Q: The target is arsenate reductase (glutaredoxin) from Elizabethkingia sp. JS20170427COW: MKAQLLHNTRCSKSRAAVEYLDSKKVDFEIIHLLKEPLTLEELRAVVEKLKIKPSELIRKTDALFKDNFAGQNLAEEDYLKIMQENPSLIQRPILVIEDQAEIGRPLENFDRIL

The starting nanobody, numbered sequentially, is: DVQLVESGGGVVQPGGSLRLSCVASGYTFSTSSNGWYRQAPGKEREKVAHIRRFGTTYYADSAKGRFTISRDESKNTVYLQMNSLRPEDTAAYYCRAFNGRTEDDYWGQGTLVTVSS

In silico complex, binder last:
Amino acid sequence: MKAQLLHNTRCSKSRAAVEYLDSKKVDFEIIHLLKEPLTLEELRAVVEKLKIKPSELIRKTDALFKDNFAGQNLAEEDYLKIMQENPSLIQRPILVIEDQAEIGRPLENFDRIL
Amino acid sequence: DVQLVESGGGVVQPGGSLRLSCVASGYTFSTSSNGWYRQAPGKEREKVAHIRRFGTTYYADSAKGRFTISRDESKNTVYLQMNSLRPEDTAAYYCRAFNGRTEDDYWGQGTLVTVSS
């Protein structure tokens, strides 16, 4: 089973996710959200696999979001574009396996698709 | 020493084809993703295509249907097959290798593609 971990190395939960998957002997690829930004199409696919709305994936507590986008009447497509242009706003870590995905908050959520 | 060496650029007529090669050395080829980027004079560098470690590919809208990225791990080589070339494809083309786990980020020196009649 080939897996992708969407990750930011500055995020402690993302680093913990690497250790978690390594301990379970999962063969996975790490996609660094800031250094290898997702394309809009890749991000749309992730959101579809998570079975959530883009507005549920964006980090609304982040200062960048609060200062620039909070309080606006945004459509879901707008949230997707904001995350594509500002990858730091994407909740992570995310595990993607084939047509399924999970947000690893908490990491045990990954067990749902392992 | 890590090296990414592009080749296969040249001058072609519109509608022609070229295959770019990027031979990698000095790191574990199978652990990275690869991309092709291009930069025309006076323009920003743009991603043309990338291939993830497990083979998933992406193409810029300008490249879809005409360009194909591929890898040959036995030769440590990344390819970009470019068909139906247009004058607007004229640029320096750069190979990139990135390892998501280590954050190693390597670039080649580029190969020039000129599409003109």
């Amino acid at each position: 089973m080939k897996a992708q971990l969407l990750h930011n190395t500055r995020c402690s939960k993302s680093r913990a996710a690497v250790e978690y998957l390594d301990s379970k002997k999962v063969d996975f690829e790490i996609i660094h959200l800031l250094k290898e930004p997702l394309t809009l199409e890749e991000l749309r696919a992730v959101v579809e696999k998570l079975k959530i709305k883009p507005s549920e994936l964006i980090r609304k507590t982040d200062a960048l979001f609060k200062d620039n986008f909070a309080g606006q009447n945004l459509a879901e497509e707008d949230y997707l574009k904001i995350m594509q242009e500002n990858p730091s706003l994407i909740q992570r870590p995310i595990l993607v396996i084939e047509d399924q995905a999970e947000i690893g908050r908490p990491l045990e959520n990954f067990d749902r698709i392992l | 020493d890590v090296q990414l060496v592009e080749s296969g650029g040249g001058v072609v007529q519109p509608g022609g084809s070229l295959r770019l090669s990027c031979v990698a050395s000095g790191y574990t080829f199978s652990t990275s993703s690869n991309g092709w980027y291009r930069q025309a004079p006076g323009k920003e560098r743009e991603k043309v295509a990338h291939i993830r470690r497990f083979g998933t590919t992406y193409y810029a809208d300008s490249a879809k249907g005409r360009f194909t990225i591929s890898r040959d791990e036995s030769k440590n080589t990344v390819y970009l097959q470019m068909n139906s070339l247009r004058p607007e494809d004229t640029a320096a083309y750069y190979c990139r290798a990135f390892n998501g786990r280590t954050e190693d980020d390597y670039w080649g020196q580029g190969t020039l593609v000129t599409v003109s009649s």

A: All structures and binding outcomes here are computer predictions, not measurements.

Q: What does the nanobody swap Y59Q do in CDR2?

A: It gives a better predicted binder and becomes the parent, the design that later swaps build on. Neither tyrosine nor glutamine touches the target consistently here, so the contacts leave the gain unexplained.

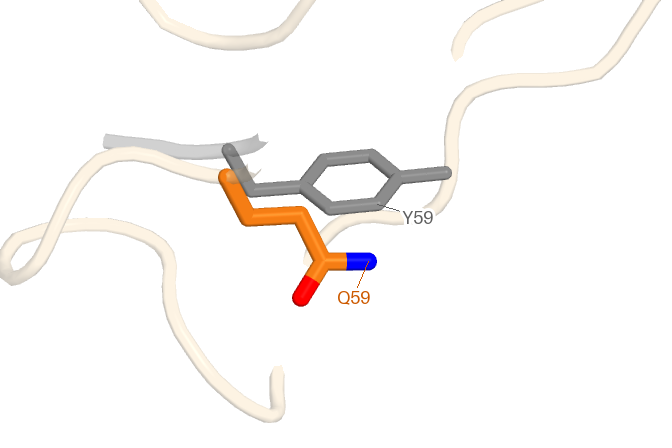
Y59Q, with the old side chain gray and the new one orange; target residues, blue in these close-ups, are too distant to appear. Throughout, dashed lines are the polar contacts of just the one model drawn; the text goes by what most predictions agree on, which may be fewer bonds.

Q: How about F98K in CDR3?

A: This is expected to be a much weaker binder. The phenylalanine rests against the target's H32, K35 and E36, while the lysine variant cannot be placed reliably. Losing that broad ring and putting a positive charge near K35 may both matter.

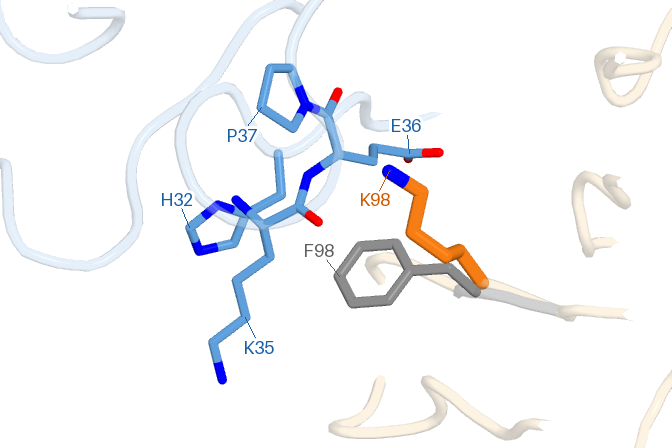
F98K laid onto the parent's pose, with target H32, K35, E36 and P37.

Q: And R101G, in the same loop?

A: It is expected to hurt. Arginine forms a salt bridge with the target's D22 and lies against I30, whereas glycine only grazes T9 and I30. The binder's R53 also loses its salt bridge to target D27.

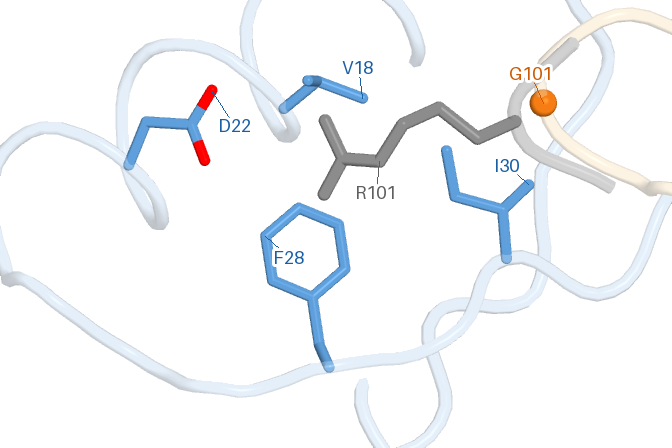
R101G with target V18, D22, F28 and I30.

Q: What happens with E103D, also in CDR3?

A: The result is a poorer predicted binder. Glutamate contacts and hydrogen-bonds to the target's T9 and H32, and pairs with K35. Aspartate keeps only that salt bridge, probably because it is one carbon shorter.

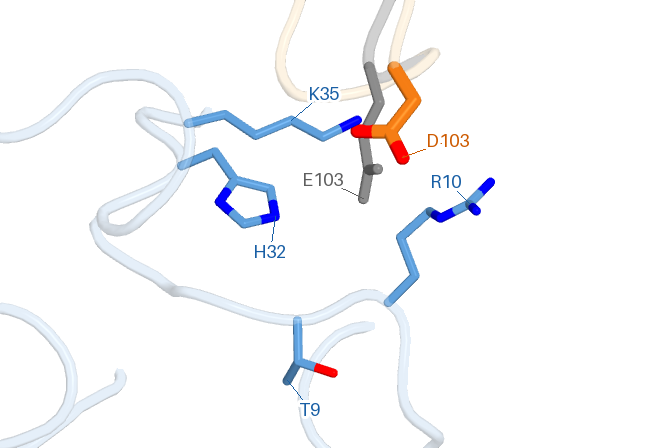
E103D with target T9, R10, H32 and K35.

Q: How does F98V fare?

A: It is expected to be a weaker binder. Valine merely brushes the target's E36, where the ring covered H32, K35 and E36. The binder's E103 also loses its salt bridge to K35. Being hydrophobic seems insufficient without the ring's size and shape.

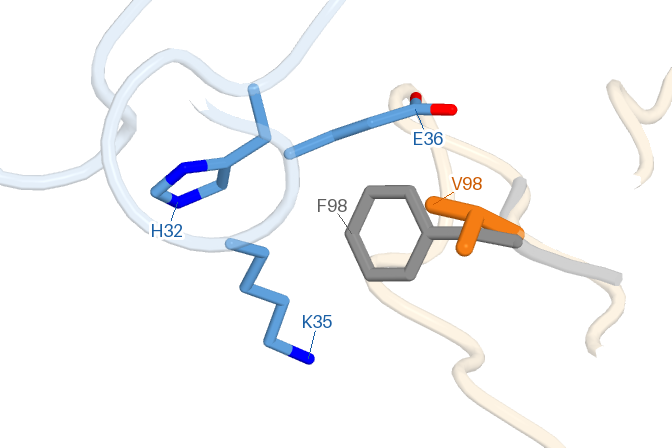
F98V with target H32, K35 and E36.

Q: What about E103W?

A: That is expected to hurt badly. Tryptophan leans against the target's R10, H32 and K35, but glutamate's hydrogen bonds and salt bridge are gone. Together with the aspartate result, this suggests the position needs both negative charge and reach.

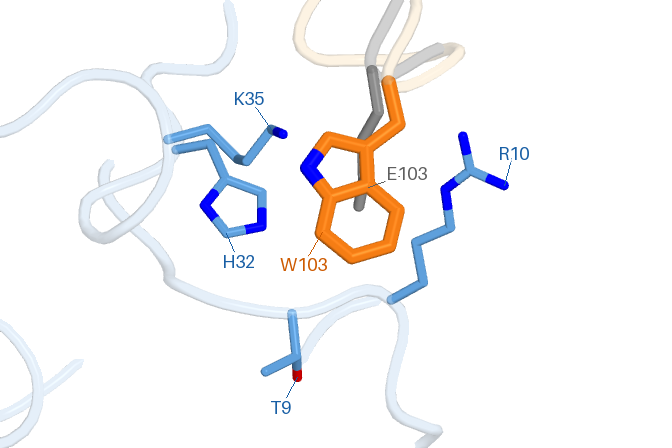
E103W with target T9, R10, H32 and K35.

Q: What comes of H50Y in CDR2?

A: It makes a poorer predicted binder. Histidine hydrogen-bonds to the target's E42, while tyrosine touches and bonds to E36 instead. The binder's R52 also loses contact with target E29. The larger ring may fit less comfortably among these acids.

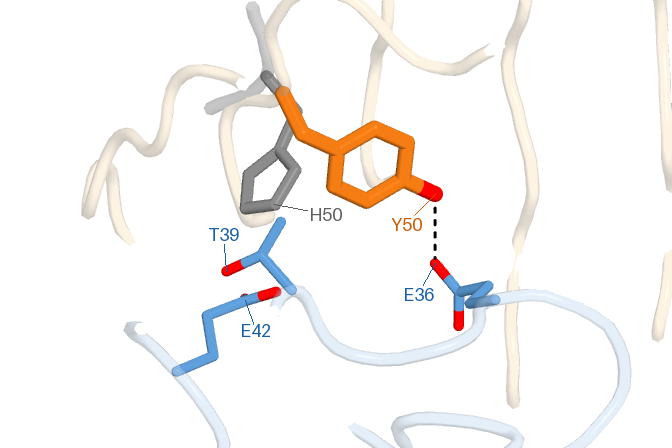
H50Y with target E36, T39 and E42.

Q: And G100P in CDR3?

A: It is expected to hurt. Proline makes fuller contact with the target's I30 than glycine does, but the binder's R53 loses contact with target E29, and E103 its salt bridge to target K35. The rigid ring may distort the loop.

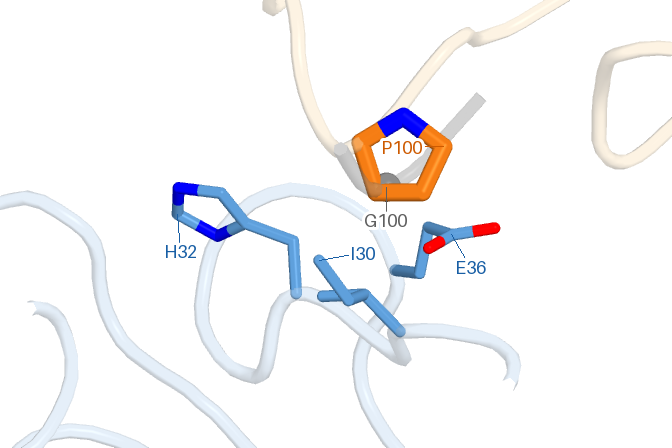
G100P with target I30, H32 and E36.

Q: What does R96S do in that loop?

A: It yields a far poorer predicted binder, with no reliable placement on the target. The parent's arginine hydrogen-bonds to the backbone of target K35, which serine is probably too short to reach.

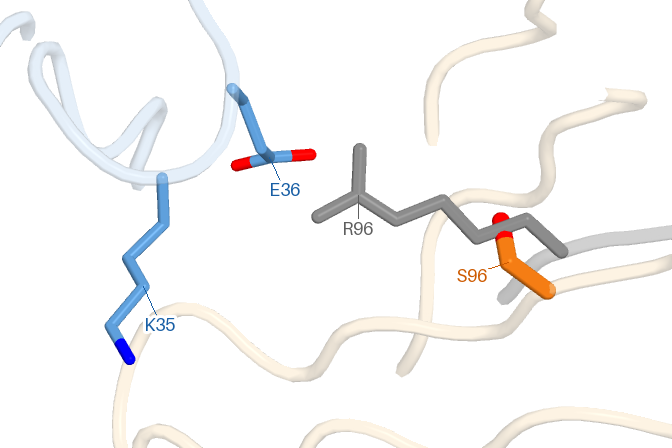
R96S with target K35 and E36.

Q: How does R53S in CDR2 compare with the parent?

A: It is expected to be a weaker binder. Serine keeps the backbone bond to the target's E29 and adds another hydrogen bond there, but arginine's salt bridge to D27 and bond to F28's backbone disappear. The binder's D61 also ends up near the like-charged target E41, which may add to the cost.

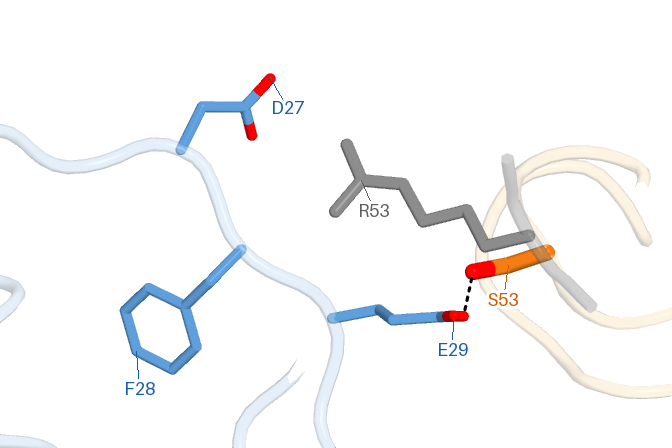
R53S with target D27, F28 and E29.

Q: What about R96W?

A: This swap is expected to hurt. Tryptophan only skims the target's K35 and E36, without arginine's bond to the K35 backbone. Other contacts reshuffle: the binder's K47 and D105 engage K35, while its H50, R52 and E103 lose links to target E42, E36 and K35, respectively.

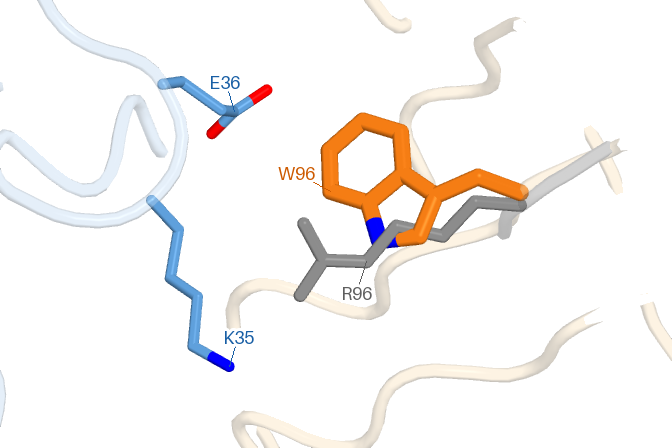
R96W, with the old binder laid onto the new pose, beside target K35 and E36.

Q: And G100K?

A: It is expected to be a much weaker binder. Glycine sits lightly against the target's I30, and with lysine no dependable pose emerges. There may be no room for a long, charged side chain.

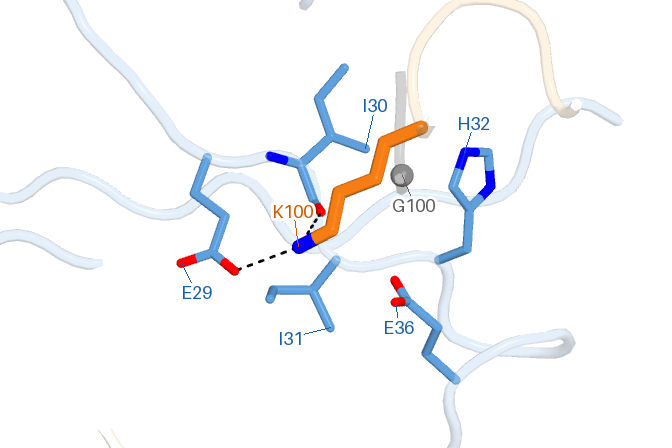
G100K with target E29, I30, I31, H32 and E36.

Q: How does R101L turn out?

A: It is a poorer predicted binder. Leucine preserves the contact with the target's I30 but cannot pair with D22. Glycine loses that salt bridge too, so the positive charge is probably what both lack.

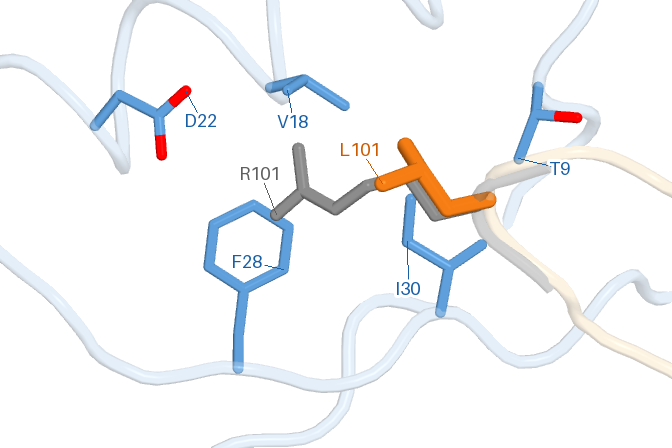
R101L with target T9, V18, D22, F28 and I30.

Q: What is the effect of R96T?

A: It is expected to hurt greatly. Threonine makes no lasting target contact, and the binder's R52 loses its salt bridge to target E36. All three replacements drop the bond to target K35's backbone, which points to a need for arginine's long hydrogen-bond donor.

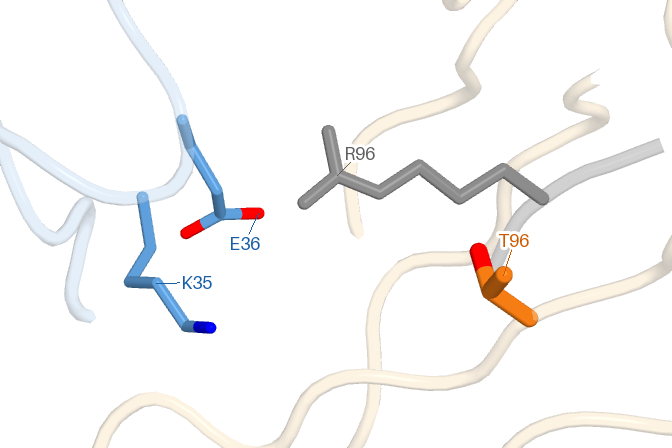
R96T with target K35 and E36.

Q: What happens with G100A?

A: This is expected to be a weaker binder. Alanine presses more closely on the target's I30, but the binder's E103 loses its contact with target H32 and its salt bridge to K35. Given the proline and lysine results, the loop seems to need glycine's small size or flexibility.

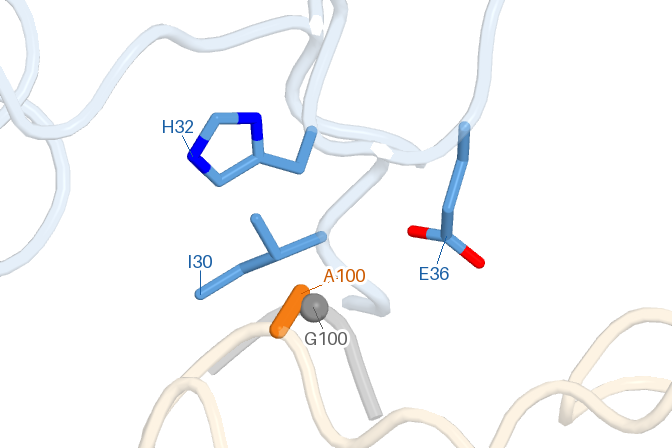
G100A with target I30, H32 and E36.

Q: What about F54E in CDR2?

A: It is expected to help, and this design becomes the parent. Phenylalanine lies against the target's K2, F28 and E29; glutamate keeps the K2 contact and hydrogen-bonds to Q4. That bond, and perhaps the negative charge near K2, seem to outweigh hydrogen bonds lost from the binder's R53 and E103 to target F28 and H32.

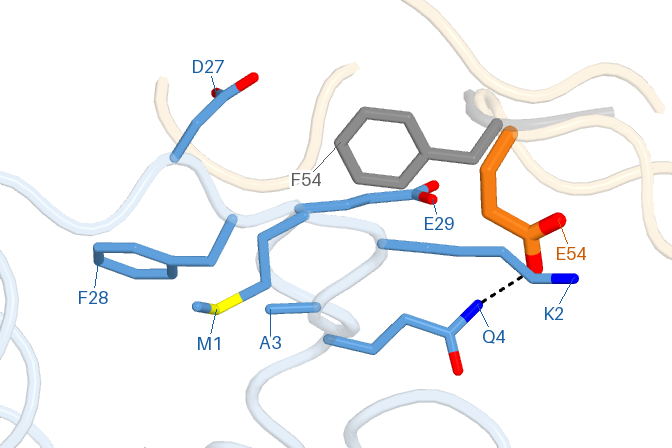
F54E with target M1, K2, A3, Q4, D27, F28 and E29.

Q: And F29L in the binder's CDR1?

A: It gives a better predicted binder and is carried forward. Neither side chain stays in contact with the target, although the binder's R101 gains contact with target F28. That also appears in several poorer variants, so the cause remains unclear.

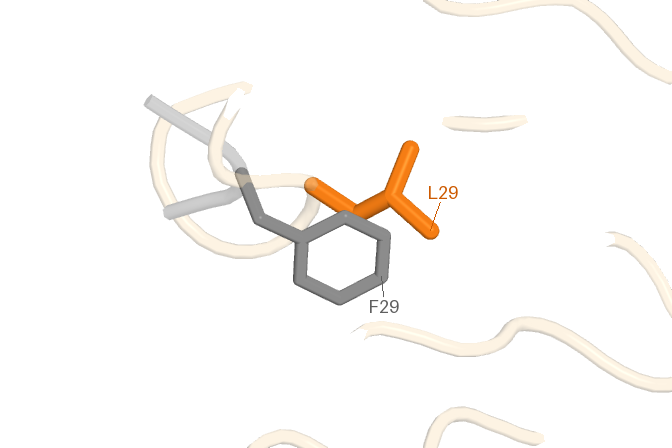
F29L, with no target residue near enough to be drawn.

Q: Which design is best overall?

A: F29L+F54E+Y59Q is expected to be a much stronger binder than the start, and its interface is modelled with confidence. Its sequence is: DVQLVESGGGVVQPGGSLRLSCVASGYTLSTSSNGWYRQAPGKEREKVAHIRREGTTYQADSAKGRFTISRDESKNTVYLQMNSLRPEDTAAYYCRAFNGRTEDDYWGQGTLVTVSS

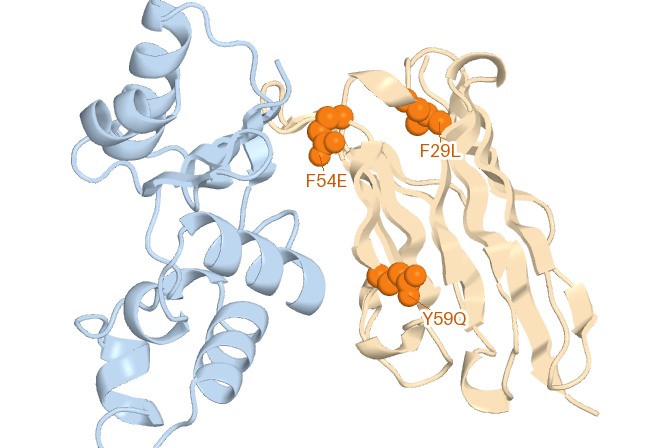
The final complex, target pale blue and binder pale orange, with the changed side chains as orange spheres.

Q: What does this target want from a binder?

A: The predictions favor charged and polar partners for an acid-rich surface. In CDR2, the binder's H50 bonds to target E42, R52 pairs with E36 and E42, and R53 with D27. Binder position 54 does better with glutamate than phenylalanine beside target K2 and Q4.

In CDR3, they favor R96 reaching the target's K35 backbone, an aromatic F98 over H32, K35 and E36, glycine at 100, R101 pairing with target D22, and a full-length E103 beside target H32 and K35. The binder's L29 and Q59 are also preferred, for uncertain reasons, though Q59's backbone bonds to target E41 in the final model.

The predictions argue against replacing the arginines at 53, 96 and 101, enlarging H50 or G100, giving up the ring at 98, and shortening or neutralizing E103. Extra surface contact does not appear to repay a lost salt bridge or hydrogen bond.